# Designing a minibinder against a DUF1330 domain-containing protein

Target, a DUF1330 domain-containing protein or one domain of it: MNMKKAYWVGIVNVKNHDEYKKYTDIAGPALIAAGAKILSRGGKIVNLEGKEMNRLVVIEFPSMKHAETFYHSNEYKKGHKYLNDEVADRFLNIAEGIN

Starting minibinder, 88 residues: MKITKEFFDALVELFMELDDDIEDEIIEEILLLLAKRFYKDEKEAKKLAKKYKKIFKELLKIAKKKKFKSEEEKREFMRKALEEVLKQ

Modelled complex:
Amino acid sequence: MNMKKAYWVGIVNVKNHDEYKKYTDIAGPALIAAGAKILSRGGKIVNLEGKEMNRLVVIEFPSMKHAETFYHSNEYKKGHKYLNDEVADRFLNIAEGIN
Amino acid sequence: MKITKEFFDALVELFMELDDDIEDEIIEEILLLLAKRFYKDEKEAKKLAKKYKKIFKELLKIAKKKKFKSEEEKREFMRKALEEVLKQ
Repeated sequence: MNMKKAYWVGIVNVKNHDEYKKYTDIAGPALIAAGAKILSRGGKIVNLEGKEMNRLVVIEFPSMKHAETFYHSNEYKKGHKYLNDEVADRFLNIAEGIN
Repeated sequence: MKITKEFFDALVELFMELDDDIEDEIIEEILLLLAKRFYKDEKEAKKLAKKYKKIFKELLKIAKKKKFKSEEEKREFMRKALEEVLKQ
């Protein structure tokens, strides 16, 4: 059975860059190891409407289940311990793709 | 032990993502996560994770000293280094 892709979208305003780097230093490699594909990260952002943000991440997972499993994985949690509201304002969502 | 091309390519991409300051235990755990995607035998996956942790540590030290002109130069460095390791 072919699963639809899933899209992990992070919309972030990084406030403490040193602590956020600790998170990404673990989360980034863990994403790659889990089979995710980074579609956008660290590039130019044009803020058109809403709250200004300085980081936007789009990551493709093989399925909604893969993305959810990764979020709850020990590997991701080890990185996530450096992430809190003092470090970054953030919206993090997983959405089912059309294909 | 011979590894698949898909696992080889995944090792290269993982190397590109790793910071040279990452803790050994974390590297091994991430490598195990990767190996389990390609090898169903848990004993084999664990063996591969331990092997490639040692290799990655050495290669990260070497890469830290090099001044790569591009991401593709770094990727090719890693690809060639892994090819040489697999001949042993």

The site centred on the target's largely nonpolar helical stretch from Asp25 to Ala34, bordered by Gly35, Ile38 and the charged Arg41, Glu75 and Lys78. The binder faced it with its first two helices and their connecting loop. Each variant was compared with the baseline, the best design up to that point. However plausible, all structures and binding effects here were computed, not measured.

## The face of helix 2

The first edit, L33K, replaced a binder leucine that rested against the target's Ala33, Ala34 and Glu75. With L33K in place, predicted binding fell sharply. The lysine formed a salt bridge with Glu75 but left Ala34, and binder Arg37 moved its hydrogen bond from the backbone of target Ala33 to that of Ile32. The salt bridge probably could not repay the cost of placing a charge against nonpolar surface.

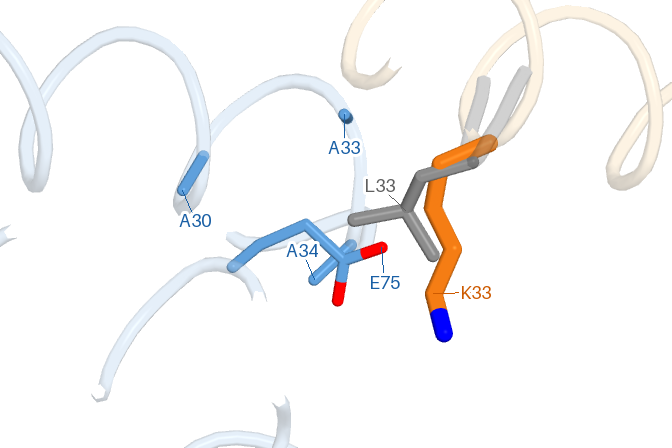
L33K beside target Ala30, Ala33, Ala34 and Glu75, with the old side chain gray, the new one orange and target residues blue. Here and below, any dashes link polar atoms that lie close in one sampled model; the text follows the consensus of the predictions, so the two can differ.

I30L changed an isoleucine that touched only target Pro29. The predicted outcome for engagement of the target was an improvement, and this variant became the baseline. Leucine kept Pro29 and also reached the target's Ala30, Ala33 and Glu75, although binder Arg37 lost its hydrogen bond. Since the two side chains are isomers, the gain probably came from shape: leucine branches farther from the backbone.

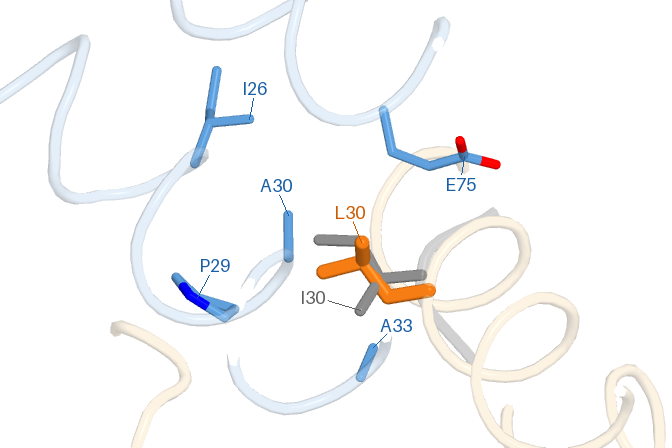
I30L among target Ile26, Pro29, Ala30, Ala33 and Glu75.

## Both helices around target Pro29 and Ile32

E13D, L14I, L30V and R37L came together. Binder Glu13 had grazed target Ile32, Leu14 and Leu30 had shared target Pro29, and Arg37 had lain against target Ala34 and Gly35. The outcome was a large loss of predicted binding. No reliable bound arrangement emerged, so neither a contact nor a single edit could be blamed.

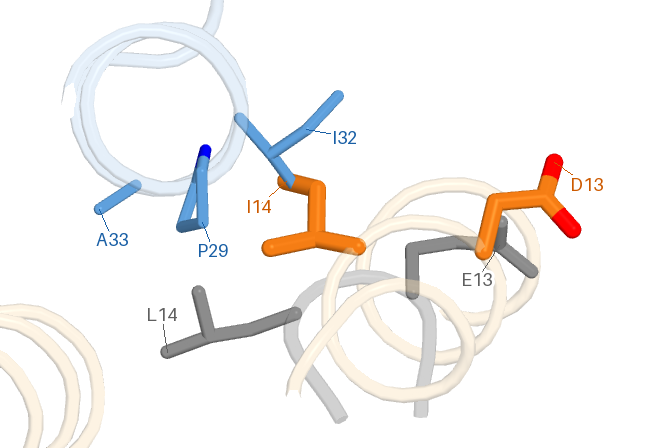
L14I and E13D near target Pro29, Ile32 and Ala33, with the variant laid onto the baseline's pose.

L14Y altered just one of the leucines on target Pro29. The computed verdict was strongly detrimental. Tyrosine still touched Pro29, while binder Leu30 lost contact with target Ala33. The larger, more polar ring may have fitted poorly, though the contacts alone did not explain so large a loss.

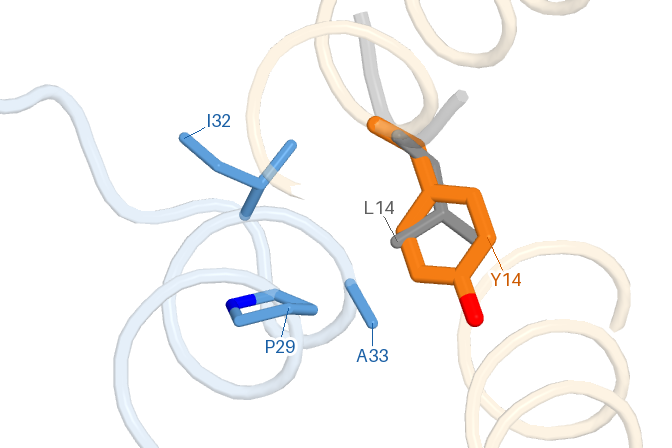
L14Y beside target Pro29, Ile32 and Ala33.

The next variant combined E17Y, I26V, L30F and L34A. Binder Glu17 had touched target Gly28, Pro29 and Ile32 and formed a salt bridge with Arg41; the other three had lined the target helix from Ile26 to Ala33. These edits were predicted to make a much looser binder. Tyr17 reached target Ile38 but lacked the salt bridge, Val26 made no steady contact, Phe30 exchanged target Ala33 for Ile26, and Ala34 stayed on target Ala33. The missing charge pair was one plausible cause among several.

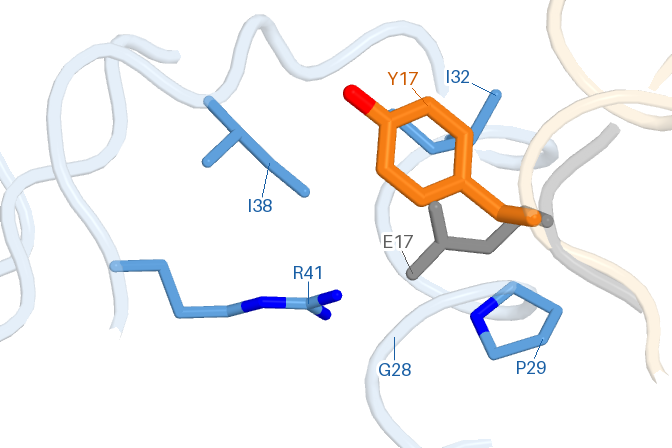
E17Y among target Gly28, Pro29, Ile32, Ile38 and Arg41.

E13W, L34E and R37W replaced binder residues that lay, respectively, near target Ile32, on Ala33, and on Ala34 and Gly35. With these in place, modelled binding dropped steeply. The binder could not be placed with confidence. Two bulky rings and a new charge may have suited this nonpolar patch poorly, but their effects could not be separated.

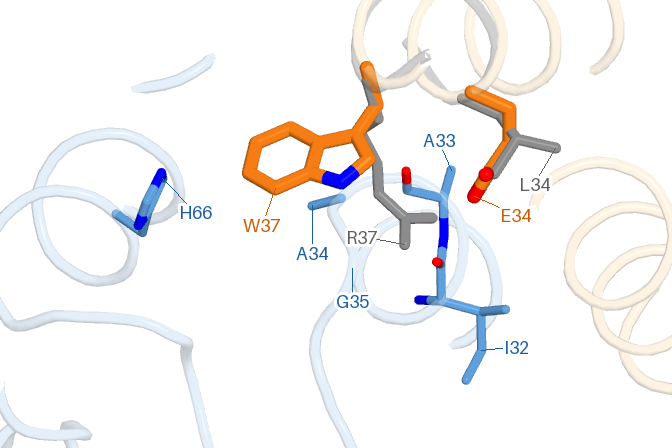
R37W and L34E near target Ile32, Ala33, Ala34, Gly35 and His66, with the variant laid onto the baseline's pose.

E17H changed only the glutamate paired with target Arg41. For predicted engagement of the target, the outcome was a loss. Histidine retained target Pro29 and Ile32 but gave up Gly28 and the salt bridge, suggesting that the negative charge mattered.

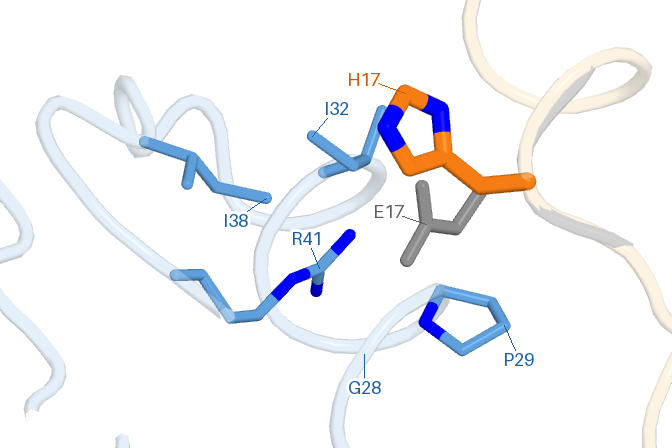
E17H beside target Gly28, Pro29, Ile32 and Arg41.

## The connecting loop and its flanking helices

L18F replaced a loop leucine that leaned on target Pro29. The outcome was no real change in predicted binding, and the edit was not kept. Phenylalanine touched the same proline, so the ring apparently fitted without adding anything.

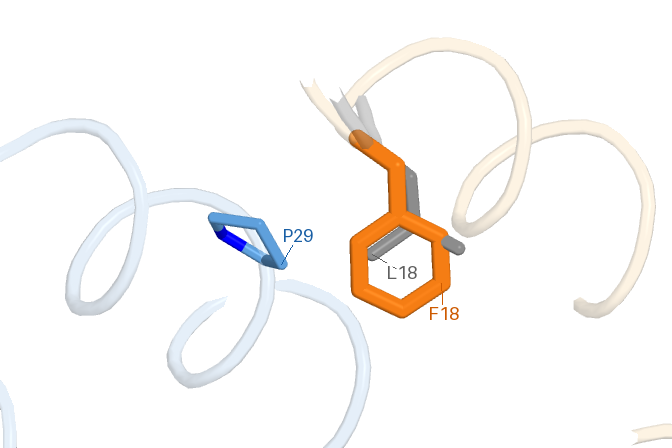
L18F beside target Pro29.

L14I, E17M and R37V changed the binder's contacts with target Pro29, Arg41, and Ala34 and Gly35, respectively. The computed verdict was severely detrimental, with no dependable pose. Methionine could not have preserved the salt bridge, but the other edits might also have contributed.

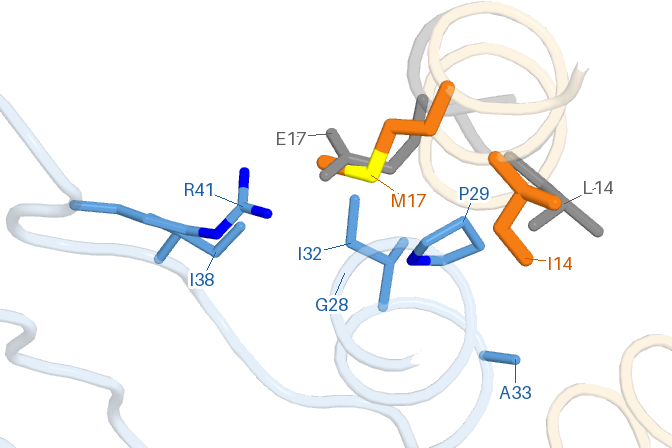
E17M and L14I near target Pro29, Ile32, Ala33 and Arg41.

L33A shortened the helix 2 leucine lying on target Ala33, Ala34 and Glu75. The binder was predicted to be neither tighter nor looser, and leucine stayed. Alanine kept only the Glu75 contact. Leucine's packing thus seemed dispensable, which suggested that L33K had suffered from what lysine introduced.

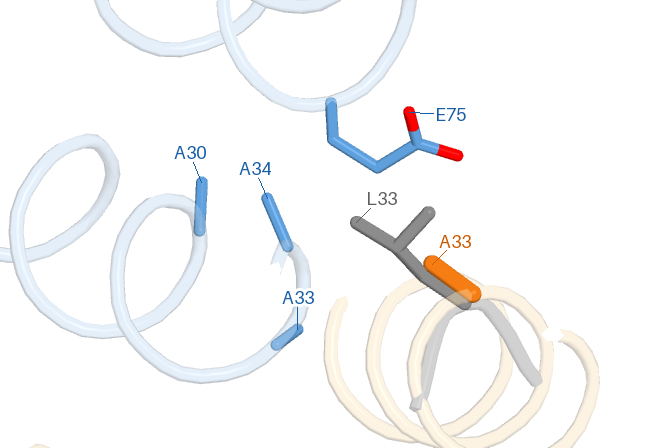
L33A among target Ala30, Ala33, Ala34 and Glu75.

L34F enlarged the neighbouring leucine, which touched target Ala33. With L34F in place, predicted binding fell markedly. The ring stayed on Ala33, which gained a contact from binder Leu14 and a hydrogen bond from binder Arg37. However, binder Leu30 lost target Ala33 and Glu75, and binder Asp21 approached the like charge of target Asp25. The added bulk may have disturbed the seating of helix 2.

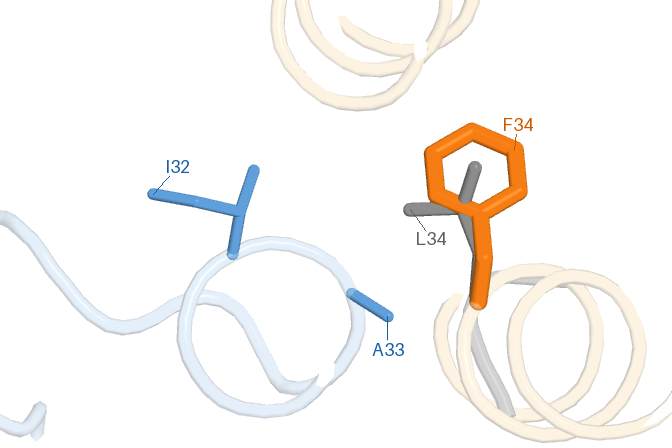
L34F beside target Ile32 and Ala33.

D19N neutralised a loop aspartate that sat against the similarly charged target Asp25. Predicted engagement was essentially unchanged, and the baseline stood. Asparagine formed a hydrogen bond with Asp25, but that bond perhaps offered little advantage over bonding to water.

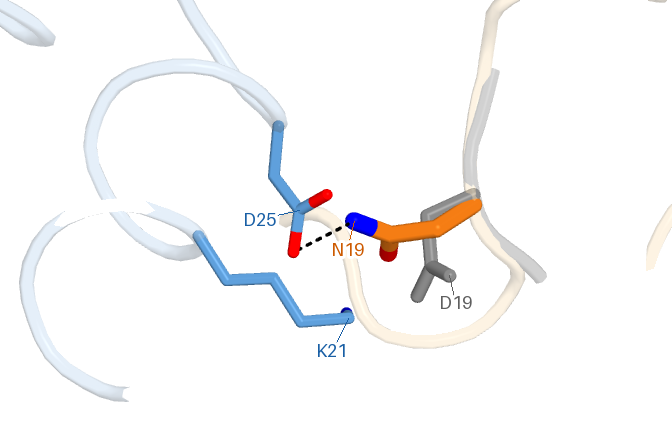
D19N near target Lys21 and Asp25.

L18F, D19P and L34S together replaced residues touching target Pro29, Asp25 and Ala33, respectively. The outcome was a gain in predicted binding, and all three entered the baseline. Each kept its partner, while binder Leu14 added target Ile32 and Ala33, and binder Asp21 drew near target Asp25. Proline may have stiffened the loop, and the small serine may have allowed closer packing. L18F alone had been neutral, but neither other edit was isolated.

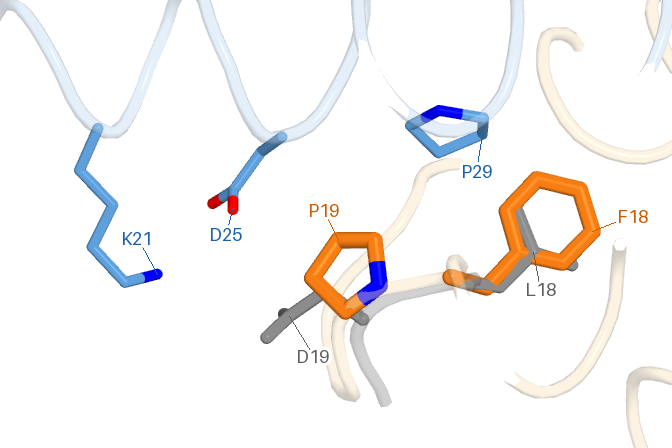
D19P and L18F near target Lys21, Asp25 and Pro29.

## The rim and the supporting helices

P19N, I22L, S34M and L86Q followed. Binder Pro19 had rested on target Asp25, Ile22 had brushed it, Ser34 had touched target Ala33, and Leu86 in helix 4 had no steady target contact. The computed verdict was detrimental. Asn19 hydrogen-bonded to target Asp25, Met34 remained on target Ala33, Leu22 made only glancing contacts, and Gln86 made no lasting ones. The contacts offered no clear explanation, though a more flexible loop or renewed bulk at position 34 was a possible cause.

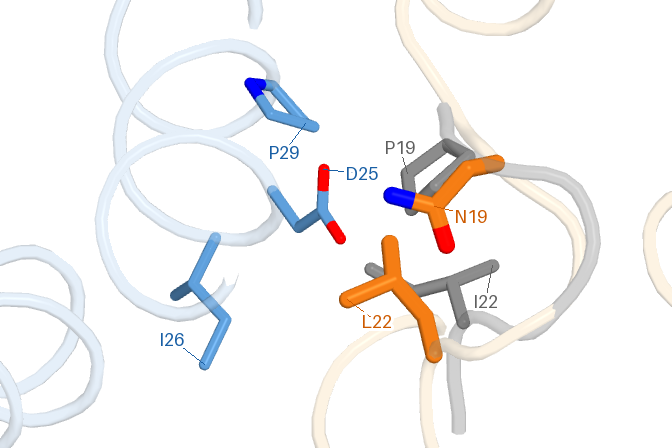
P19N and I22L near target Asp25, Ile26 and Pro29.

E17V, F18I and R37M replaced the partner of target Arg41, the ring on target Pro29, and the arginine on target Ala34 and Gly35. The result was expected to bind far more loosely than the baseline. The binder shifted, with its Met37 reaching target His66, Thr69 and Phe70. Its Val17 lacked the salt bridge, and its Ile18, Pro19 and Ile26 lost their steady contacts. The new contacts apparently did not compensate for releasing the loop end of the interface.

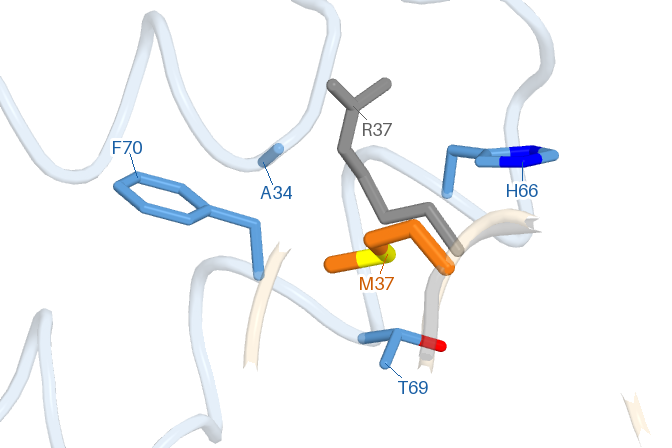
R37M near target Ala34, His66, Thr69 and Phe70, with the old binder laid onto the new pose.

D9E, I22L, Y52F and L59I changed residues with little direct role: binder Ile22 had skimmed target Asp25, and the others, in helices 1 and 3, had no steady target contact. With these in place, predicted binding rose, and all four were kept. Binder Leu22 lightly touched target Asp25 and Ile26, while binder Leu30 lost target Ala33. These contacts did not explain the gain, which might have reflected better packing within the binder.

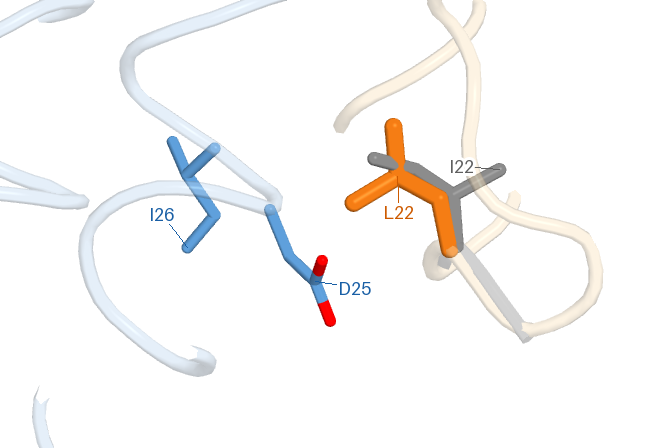
I22L beside target Asp25 and Ile26.

## The interface as a whole

That variant was the best overall, predicted to bind far better than the start and with a confidently modelled interface. It carried D9E, L18F, D19P, I22L, I30L, L34S, Y52F and L59I.

Final design: MKITKEFFEALVELFMEFPDDLEDEIIEELLLLSAKRFYKDEKEAKKLAKKFKKIFKEILKIAKKKKFKSEEEKREFMRKALEEVLKQ

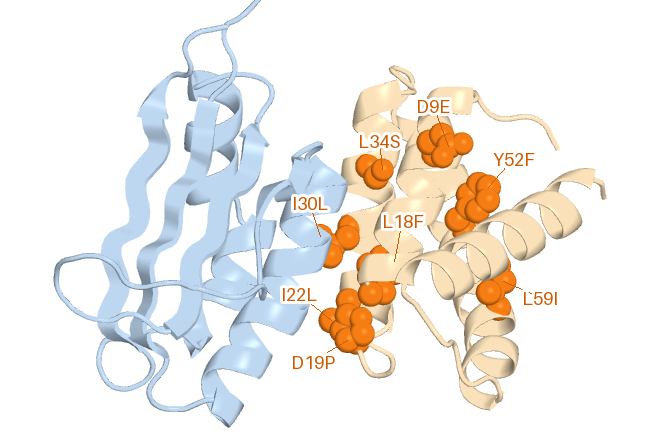
The final complex, with the target pale blue, the binder pale orange and side chains differing from the start as orange spheres.

The predictions favored a nonpolar cluster around target Pro29, built from binder Leu14, Leu30 and either leucine or phenylalanine at position 18. Single edits gave the clearest support to leucine at 30 and to glutamate at 17, opposite target Arg41. Binder Pro19 and Ser34 were favored only as part of a group. Binder Ile26 on target Ile26, and the salt bridge from binder Glu29 to target Lys78, persisted without being tested individually.

The predictions disfavored tyrosine at binder position 14, phenylalanine at 34 and lysine at 33, where leucine and alanine both served. Every replacement of binder Arg37 also fared poorly, though always alongside other edits. Overall, they favored well-fitting nonpolar side chains over the target helix, without added bulk at 14 or 34, and complementary charge at its edge.